The target, an HPr family phosphocarrier protein from a Lachnospiraceae bacterium: MLKKTVTIGMANGLDANEIAVLVQKSCKYSASVHLQIGTKKVNAKSIMGMLNICEAKGTEITLICDGSDEEKALNDIAAYIESGK

The starting antibody Fv, numbered sequentially along each chain: VH: EVKLVESGGGLVAPGGSLKLSCAASGFTVSKYLMSWVRQTPEKRLEWVAYIMGSESFTYYPDTVKGRFTISRDNAKNTLYLQMSSLKSEDTAIYYCIRTTYDSSYWGQGTTLTVSS VL: DVLMTQTPLSLPVSLGDQASISCRSSQTSPDDDVEENFEWYLQKPGQSPKLLIYRVSDRASGVPDRFSGSGSGTDFTLKISRVEAEDLGVYYCFQALGLPFTFGGGTKLEIK

Modelled complex:
């Protein structure tokens, strides 16, 4: 299990488009992928759960990846959250 | 004020095609999870398609995959469902839906009847 | 697909009764430890479905507090503490834990 604190760098924050991209990216990996903001923890593979996150640019979140490809998942998803690319 | 108005339902022979429309107002369709849900004559509810994101990420369950296509025209703020190879089990009321995790707006529905 | 099994299929009540509707899912997400993507909808006669409860137990805007949701794992319950005439209709449970999203078969709440 790997954890990393990331800062949202996307201009629109986690809006509908960014959520859709995050879900698609997360579903490529066998590792579980979760985002945690305070006490709220959300499955990043669940599009309905991810719609619960309305966080702006500059918000810190914790990315949690656990599984056989956890390092690849963490690096890819963290890079997207931090840059939107 | 969020409004969703479906249209384009009707009577179609088996094997036929039909395109449903959903005119949306009070919000921008491209910013939300937009879906079609149908209700059969037996009152069962089935999620048949969704579209989300600027790259138009879509999903279809196996029951309609390859026969139904969800799309939108962002300039007209309108959602569509193109249906082909229609079967009697596609007979239903089709609802246009905007969903967030804590709210769900449903139109009034438009009725498709597939009958010979 | 995740199957959502509702019981009972029909629930006859008198006004003022307590009512309880059960929903069982065929599976739960092994990685979803924090939030349940489980909802309840009410379809009143002649209307489209309306959201009552989201995230297992949270009431949607405007939903009276006589409605309460509970459950975990695969077993979920909707309770109505005192049935009013406006509560009559068909109740559906719904899951968005996995694709495709699926509804229960419905429970008709009706007068004895």
């Amino acid at each position: 299990m790997l954890k990393k604190t990331v800062t949202i760098g996307m201009a629109n924050g986690l809006d509908a488009n960014e959520i859709a991209v995050l879900v698609q990216k997360s579903c490529k990996y066998s590792a579980s992928v979760h985002l945690q903001i305070g006490t709220k923890k959300v499955n990043a593979k669940s599009i309905m759960g991810m719609l619960n996150i309305c966080e702006a640019k500059g918000t810190e979140i914790t990315l949690i990846c656990d599984g056989s490809d956890e390092e690849k998942a963490l690096n890819d998803i963290a890079a997207y959250i931090e840059s939107g690319k | 004020e969020v409004k969703l108005v479906e249209s384009g339902g009707g009577l179609v022979a088996p094997g036929g095609s039909l395109k449903l429309s959903c005119a949306a107002s009070g919000f921008t369709v491209s910013k939300y999870l937009m879906s079609w849900v149908r209700q059969t004559p037996e009152k069962r509810l089935e999620w048949v398609a969704y579209i989300m994101g600027s790259e138009s990420f879509t999903y279809y369950p196996d029951t309609v995959k390859g026969r139904f296509t969800i799309s939108r025209d962002n300039a007209k703020n309108t959602l569509y469902l193109q249906m082909s190879s229609l079967k009697s089990e596609d007979t239903a009321i089709y609802y246009c839906i905007r969903t967030t995790y804590d709210s769900s707006y449903w139109g009034q529905g438009t009725t498709l009847t597939v009958s010979s | 697909d995740v199957l959502m099994t509702q019981t009972p299929l029909s629930l006859p009540v008198s006004l003022g009764d307590q009512a309880s509707i059960s929903c069982r899912s065929s599976q739960t997400s092994p990685d979803d430890d924090v939030e349940e993507n489980f909802e309840w909808y009410l379809q009143k006669p002649g209307q489209s479905p309306k959201l009552l409860i989201y995230r297992v137990s949270d009431r949607a805007s405007g939903v009276p507090d006589r409605f309460s949701g509970s459950g975990s794992g695969t077993d979920f319950t909707l309770k109505i503490s005192r049935v009013e005439a406006e509560d009559l209709g068909v109740y559906y449970c719904f899951q968005a834990l996995g694709l495709p999203f699926t509804f229960g078969g419905g429970t008709k709440l009706e007068i004895k």

The site centred on a largely nonpolar helical patch of the target: I47, M48, G49, L51 and N52. Beside it lay a second helix, carrying A16, N17, A20, V21 and Q24, and strands bearing H34, K40, K41 and V42. All structures were predicted, and each outcome came from comparing computed assessments of the interface, with nothing measured.

## Trial 1

Heavy-chain Y50R + light-chain D32S replaced a tyrosine resting on target I47 and an aspartate with no lasting contact. The design ranked far worse than the parent sequence, the best design so far, and was dropped. It could not be placed reliably on the target, so no contacts were available to explain why.

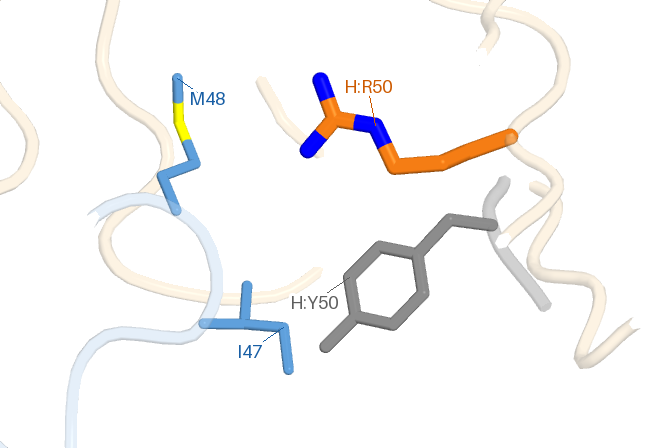
Heavy-chain Y50R near target I47 and M48, with the old side chain gray, the new one orange and target residues blue. Here and below, any dashes link polar atoms that lie close in one sampled model; some don't hold up in repeat predictions, and the text doesn't count them.

## Trial 2

Heavy-chain Y101L + light-chain F101Y changed two aromatic residues, the first touching target N52, the second I47 and M48. The pair scored below the parent sequence and was discarded. The leucine reached target L51 as well as N52, but the new tyrosine held only M48, and light-chain R55 lost its hydrogen bond to N52. An added hydroxyl may suit this nonpolar patch poorly.

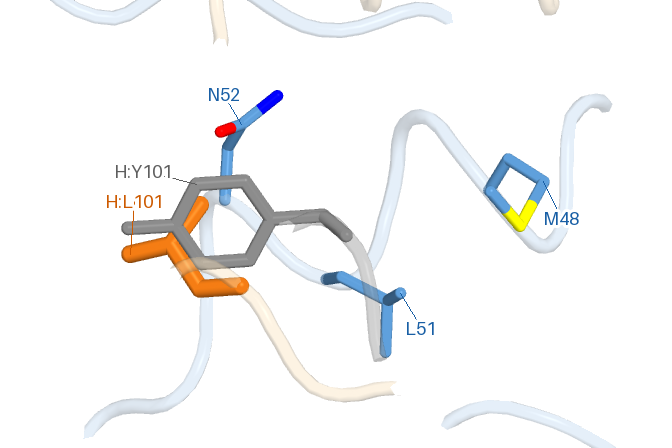
Heavy-chain Y101L with target M48, L51 and N52.

## Trial 3

Light-chain D31S shortened an aspartate lying against target S32. It ranked worse and was not kept. The serine found no regular partner and the binding pose moved, suggesting that the aspartate had helped position light-chain CDR1.

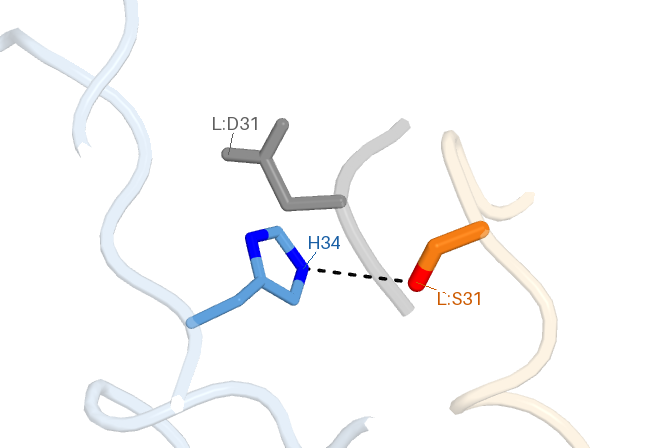
Light-chain D31S near target H34, with the old binder laid onto the new pose.

## Trial 4

Heavy-chain Y50D + light-chain F94K put charges in place of one ring touching target I47 and another grazing M48. The ranking hardly changed, and the parent sequence stayed. Neither new residue engaged the target consistently, while light-chain D31 gained contact with target H34. The tyrosine's contact was apparently dispensable, unless other changes compensated.

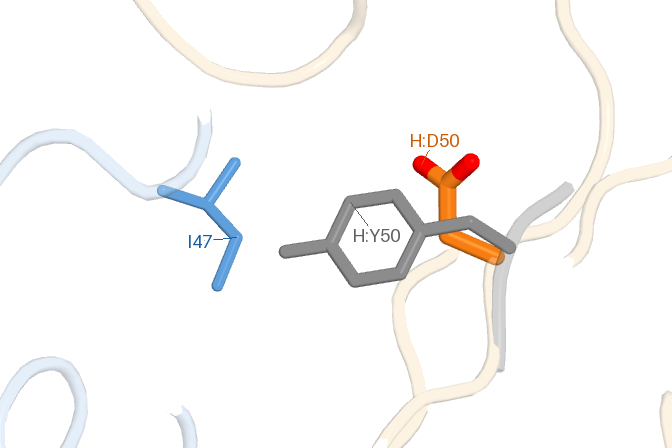
Heavy-chain Y50D with target I47.

## Trial 5

Heavy-chain M52I altered a methionine nestled among target A16, I19, I47 and L51. This design ranked better and became the parent sequence. Isoleucine kept A16 and I47, and heavy-chain E55 gained a backbone hydrogen bond to target N17. The shorter, less flexible branched side chain may have let the loop settle against the helix while still covering nonpolar surface.

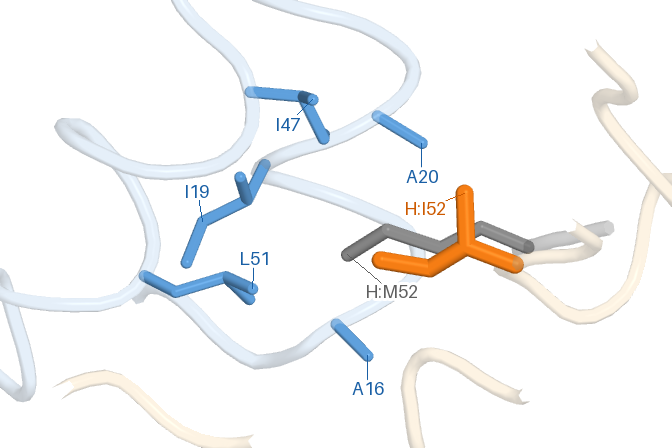
Heavy-chain M52I among target A16, I19, A20, I47 and L51.

## Trial 6

Light-chain E35V + N37E replaced a glutamate that now had no stable contact and an asparagine skimming target S46, M48 and G49. The pair scored above the parent sequence and was carried forward. The valine lay against target K40 and V42, with a backbone-to-backbone hydrogen bond to K41. The new glutamate met target M48 and G49 and hydrogen-bonded to N52, while light-chain D33 regained a salt bridge with K41 seen in the starting design. Valine favors an extended backbone, which may have helped it pair with the target strand, though neither edit was tested alone.

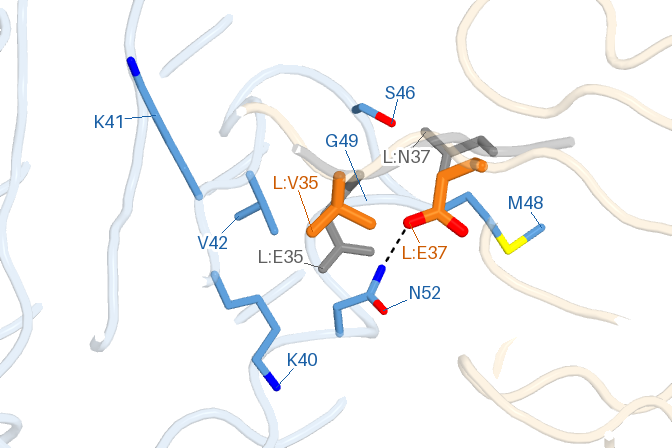
Light-chain E35V + N37E with target K40, K41, V42, S46, M48, G49 and N52.

## Trial 7

Heavy-chain Y101L + light-chain V34I changed the tyrosine on target N52 and a valine against H34, K41 and V42. The result ranked worse and was set aside. The leucine kept N52, but the isoleucine disengaged and the pose shifted. Despite some new heavy-chain contacts, light-chain D33 and V35 both lost their bonds to target K41. The strand surface may have had little room for a larger side chain.

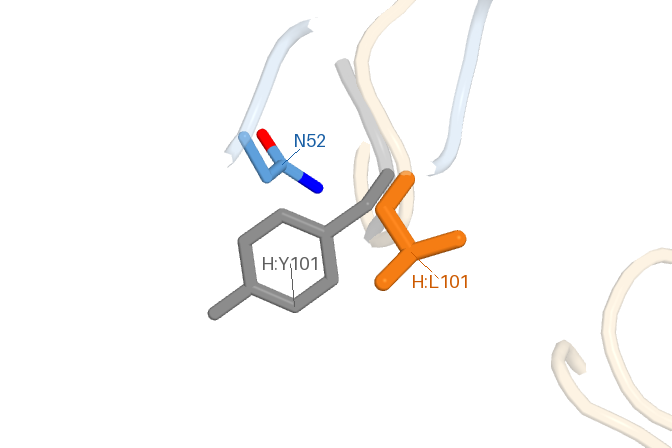
Heavy-chain Y101L near target N52, with the old binder laid onto the new pose.

## Trial 8

Heavy-chain G53S + light-chain D33S replaced a glycine brushing target N17 and A20 and the aspartate paired with K41. Scoring far below the parent sequence, the design was dropped. The heavy-chain serine pressed on N17, and heavy-chain S54 lost its backbone and side-chain hydrogen bonds to that residue. The light-chain serine scarcely reached K41. Crowding at N17, the missing salt bridge, or both could account for the fall.

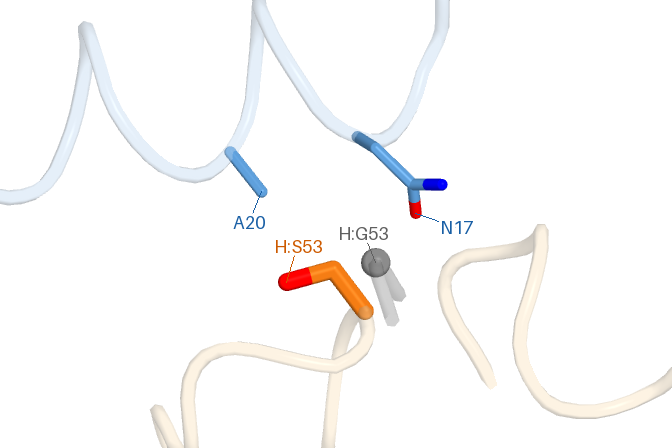
Heavy-chain G53S with target N17 and A20.

## Trial 9

Heavy-chain Y32K + light-chain F101L removed a ring that just reached target A16 and another seated on M48. The design ranked far worse and was not retained. Neither replacement held a contact, and light-chain V35 came away from target V42. Losing aromatic packing on the methionine was a plausible cause, but the added charge may also have mattered.

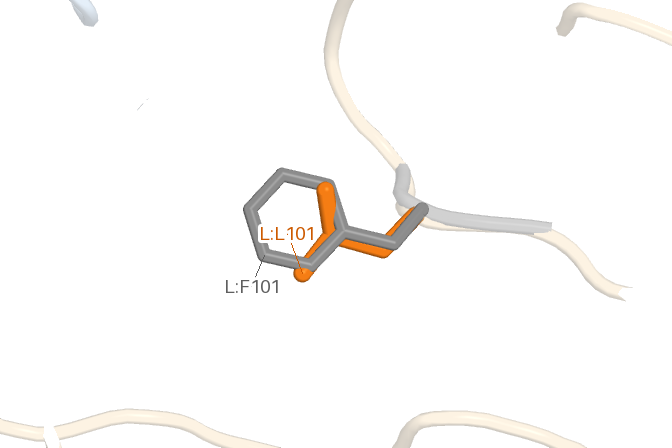
Light-chain F101L, with the old binder laid onto the new pose and no target residue near enough to draw.

## Trial 10

Heavy-chain I52Y + light-chain V35Y enlarged the isoleucine on target A16, A20 and I47 and the valine running along K40, K41 and V42. The pair scored far below the parent sequence, which stayed in place. The heavy-chain tyrosine added target L51, but heavy-chain S54 lost its hydrogen bonds to N17. The light-chain tyrosine gave up both packing and backbone pairing. Either bulky ring may have pushed its loop out of position.

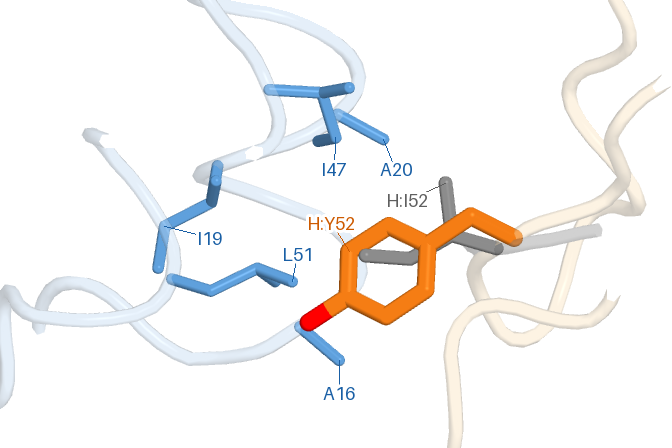
Heavy-chain I52Y among target A16, I19, A20, I47 and L51.

## Trial 11

Heavy-chain F57K replaced a phenylalanine lying across target A20, V21 and Q24. This single edit ranked far worse and was discarded. Lysine only grazed A20, probably because a flexible, charged side chain could not cover this mostly nonpolar helix face as the flat ring had.

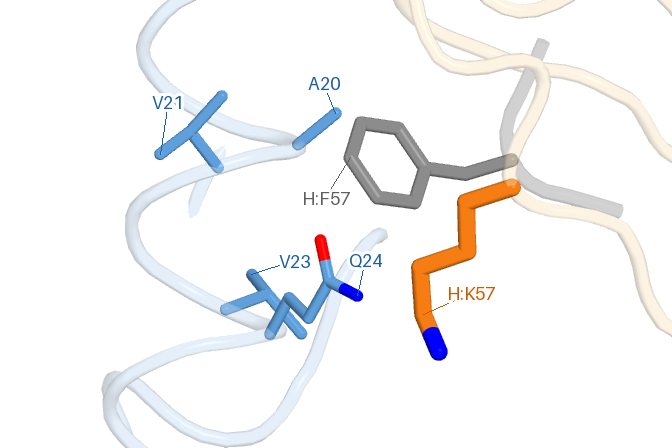
Heavy-chain F57K with target A20, V21, V23 and Q24.

## Trial 12

Heavy-chain Y101S + light-chain E36S changed the tyrosine on target N52 and a glutamate without a regular partner. The design scored above the parent sequence and took its place. The heavy-chain serine touched target L51 and N52, while the light-chain serine stayed free of lasting contact. Leucine had made the same contacts in trial 2, so these alone did not explain the gain. A small polar residue may have fitted better, or removing a charge from the acidic light-chain loop may have helped.

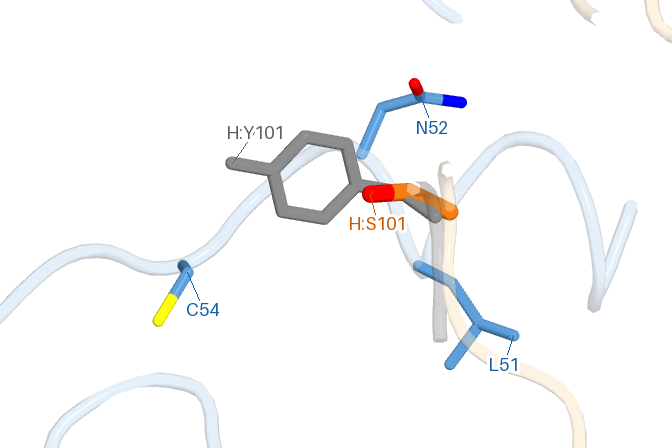
Heavy-chain Y101S with target L51, N52 and C54.

## Trial 13

Heavy-chain L33A + light-chain F101Y altered a leucine covering target I47 and L51 and the phenylalanine covering I47 and M48. The pair ranked far worse and was dropped. Alanine hardly reached L51, tyrosine again held only M48, and light-chain V34 lost target V42. Both edited positions had let go of I47, which likely loosened the hydrophobic core.

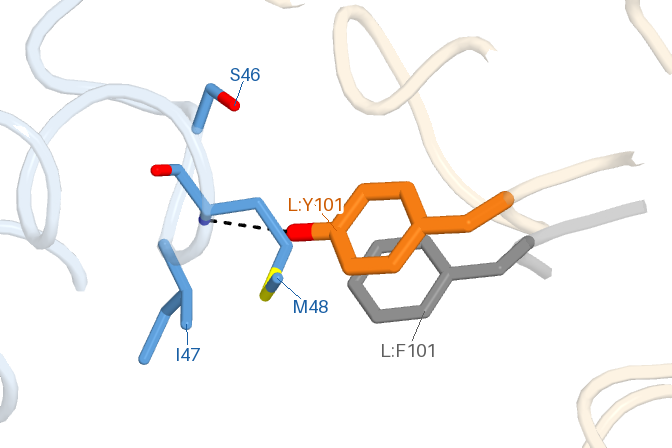
Light-chain F101Y with target S46, I47 and M48.

## Trial 14

Heavy-chain S54L replaced a serine joined to target N17 by backbone and side-chain hydrogen bonds. It scored about level with the parent sequence and was not adopted. Leucine kept the backbone bond and leaned on N17. Heavy-chain E55 lost its own bond there, while heavy-chain I52 gained target A20. Packing seemingly made up for the missing hydrogen bonds.

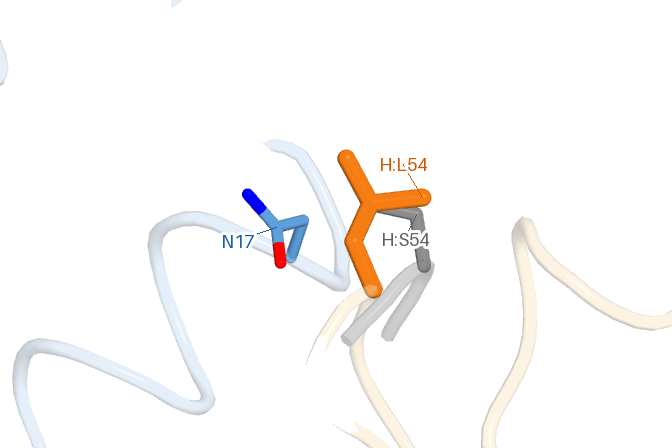
Heavy-chain S54L with target N17.

## Trial 15

Light-chain G98E added a side chain where glycine had no persistent target contact. It ranked worse, leaving the parent sequence unchanged. The glutamate found no partner either. Elsewhere, a little packing was gained, but heavy-chain E55 lost its bond to target N17 and heavy-chain S101 left L51. The effect was presumably indirect, perhaps through loop shape or charge.

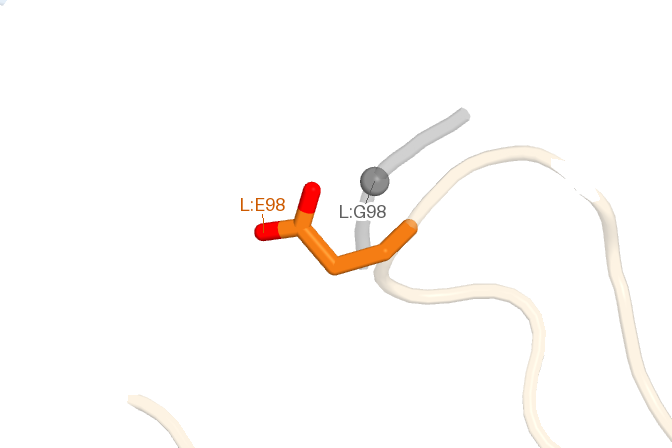
Light-chain G98E, with no target residue near enough to draw.

## What the target wanted

The best design came from trial 12 and ranked far better than the start, with a confidently predicted interface. It carried heavy-chain M52I + Y101S and light-chain E35V + E36S + N37E.

Its sequence: VH: EVKLVESGGGLVAPGGSLKLSCAASGFTVSKYLMSWVRQTPEKRLEWVAYIIGSESFTYYPDTVKGRFTISRDNAKNTLYLQMSSLKSEDTAIYYCIRTTSDSSYWGQGTTLTVSS VL: DVLMTQTPLSLPVSLGDQASISCRSSQTSPDDDVVSEFEWYLQKPGQSPKLLIYRVSDRASGVPDRFSGSGSGTDFTLKISRVEAEDLGVYYCFQALGLPFTFGGGTKLEIK

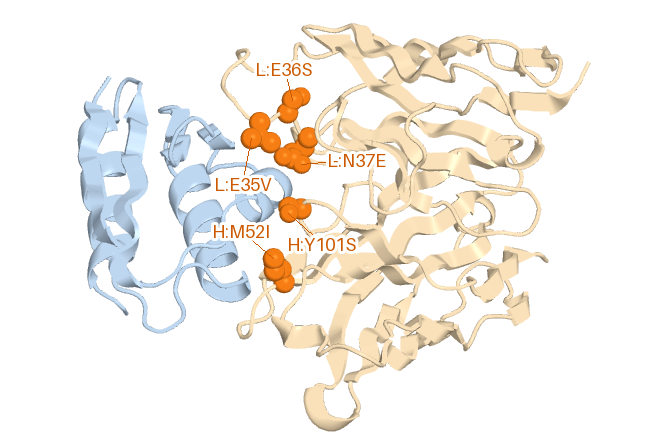
The final complex, with the target pale blue, the binder pale orange and side chains that differ from the start as orange spheres.

The predictions favored nonpolar cover for the target's helices: a ring at heavy-chain 57 over A20 and V21, and a compact branched residue at heavy-chain 52 against A16 and I47. Single edits supported both. Paired edits, less conclusively, favored keeping heavy-chain L33 and light-chain F101 around target I47, M48 and L51, with serine at heavy-chain 101.

Around this core, the preferred designs set light-chain V34 and V35 along the target strands, paired light-chain D33 with target K41, and offered light-chain E37 to target N52. They also kept the backbone hydrogen bond between heavy-chain 54 and target N17, with serine and leucine serving about equally.

The predictions disfavored lysine at heavy-chain 57, serine at light-chain 31 and glutamate at light-chain 98. They also weighed against combinations that thinned the hydrophobic core or added bulk at heavy-chain 52 or 53 or light-chain 34 or 35, where the loops appeared to need a close approach to target N17 and K41.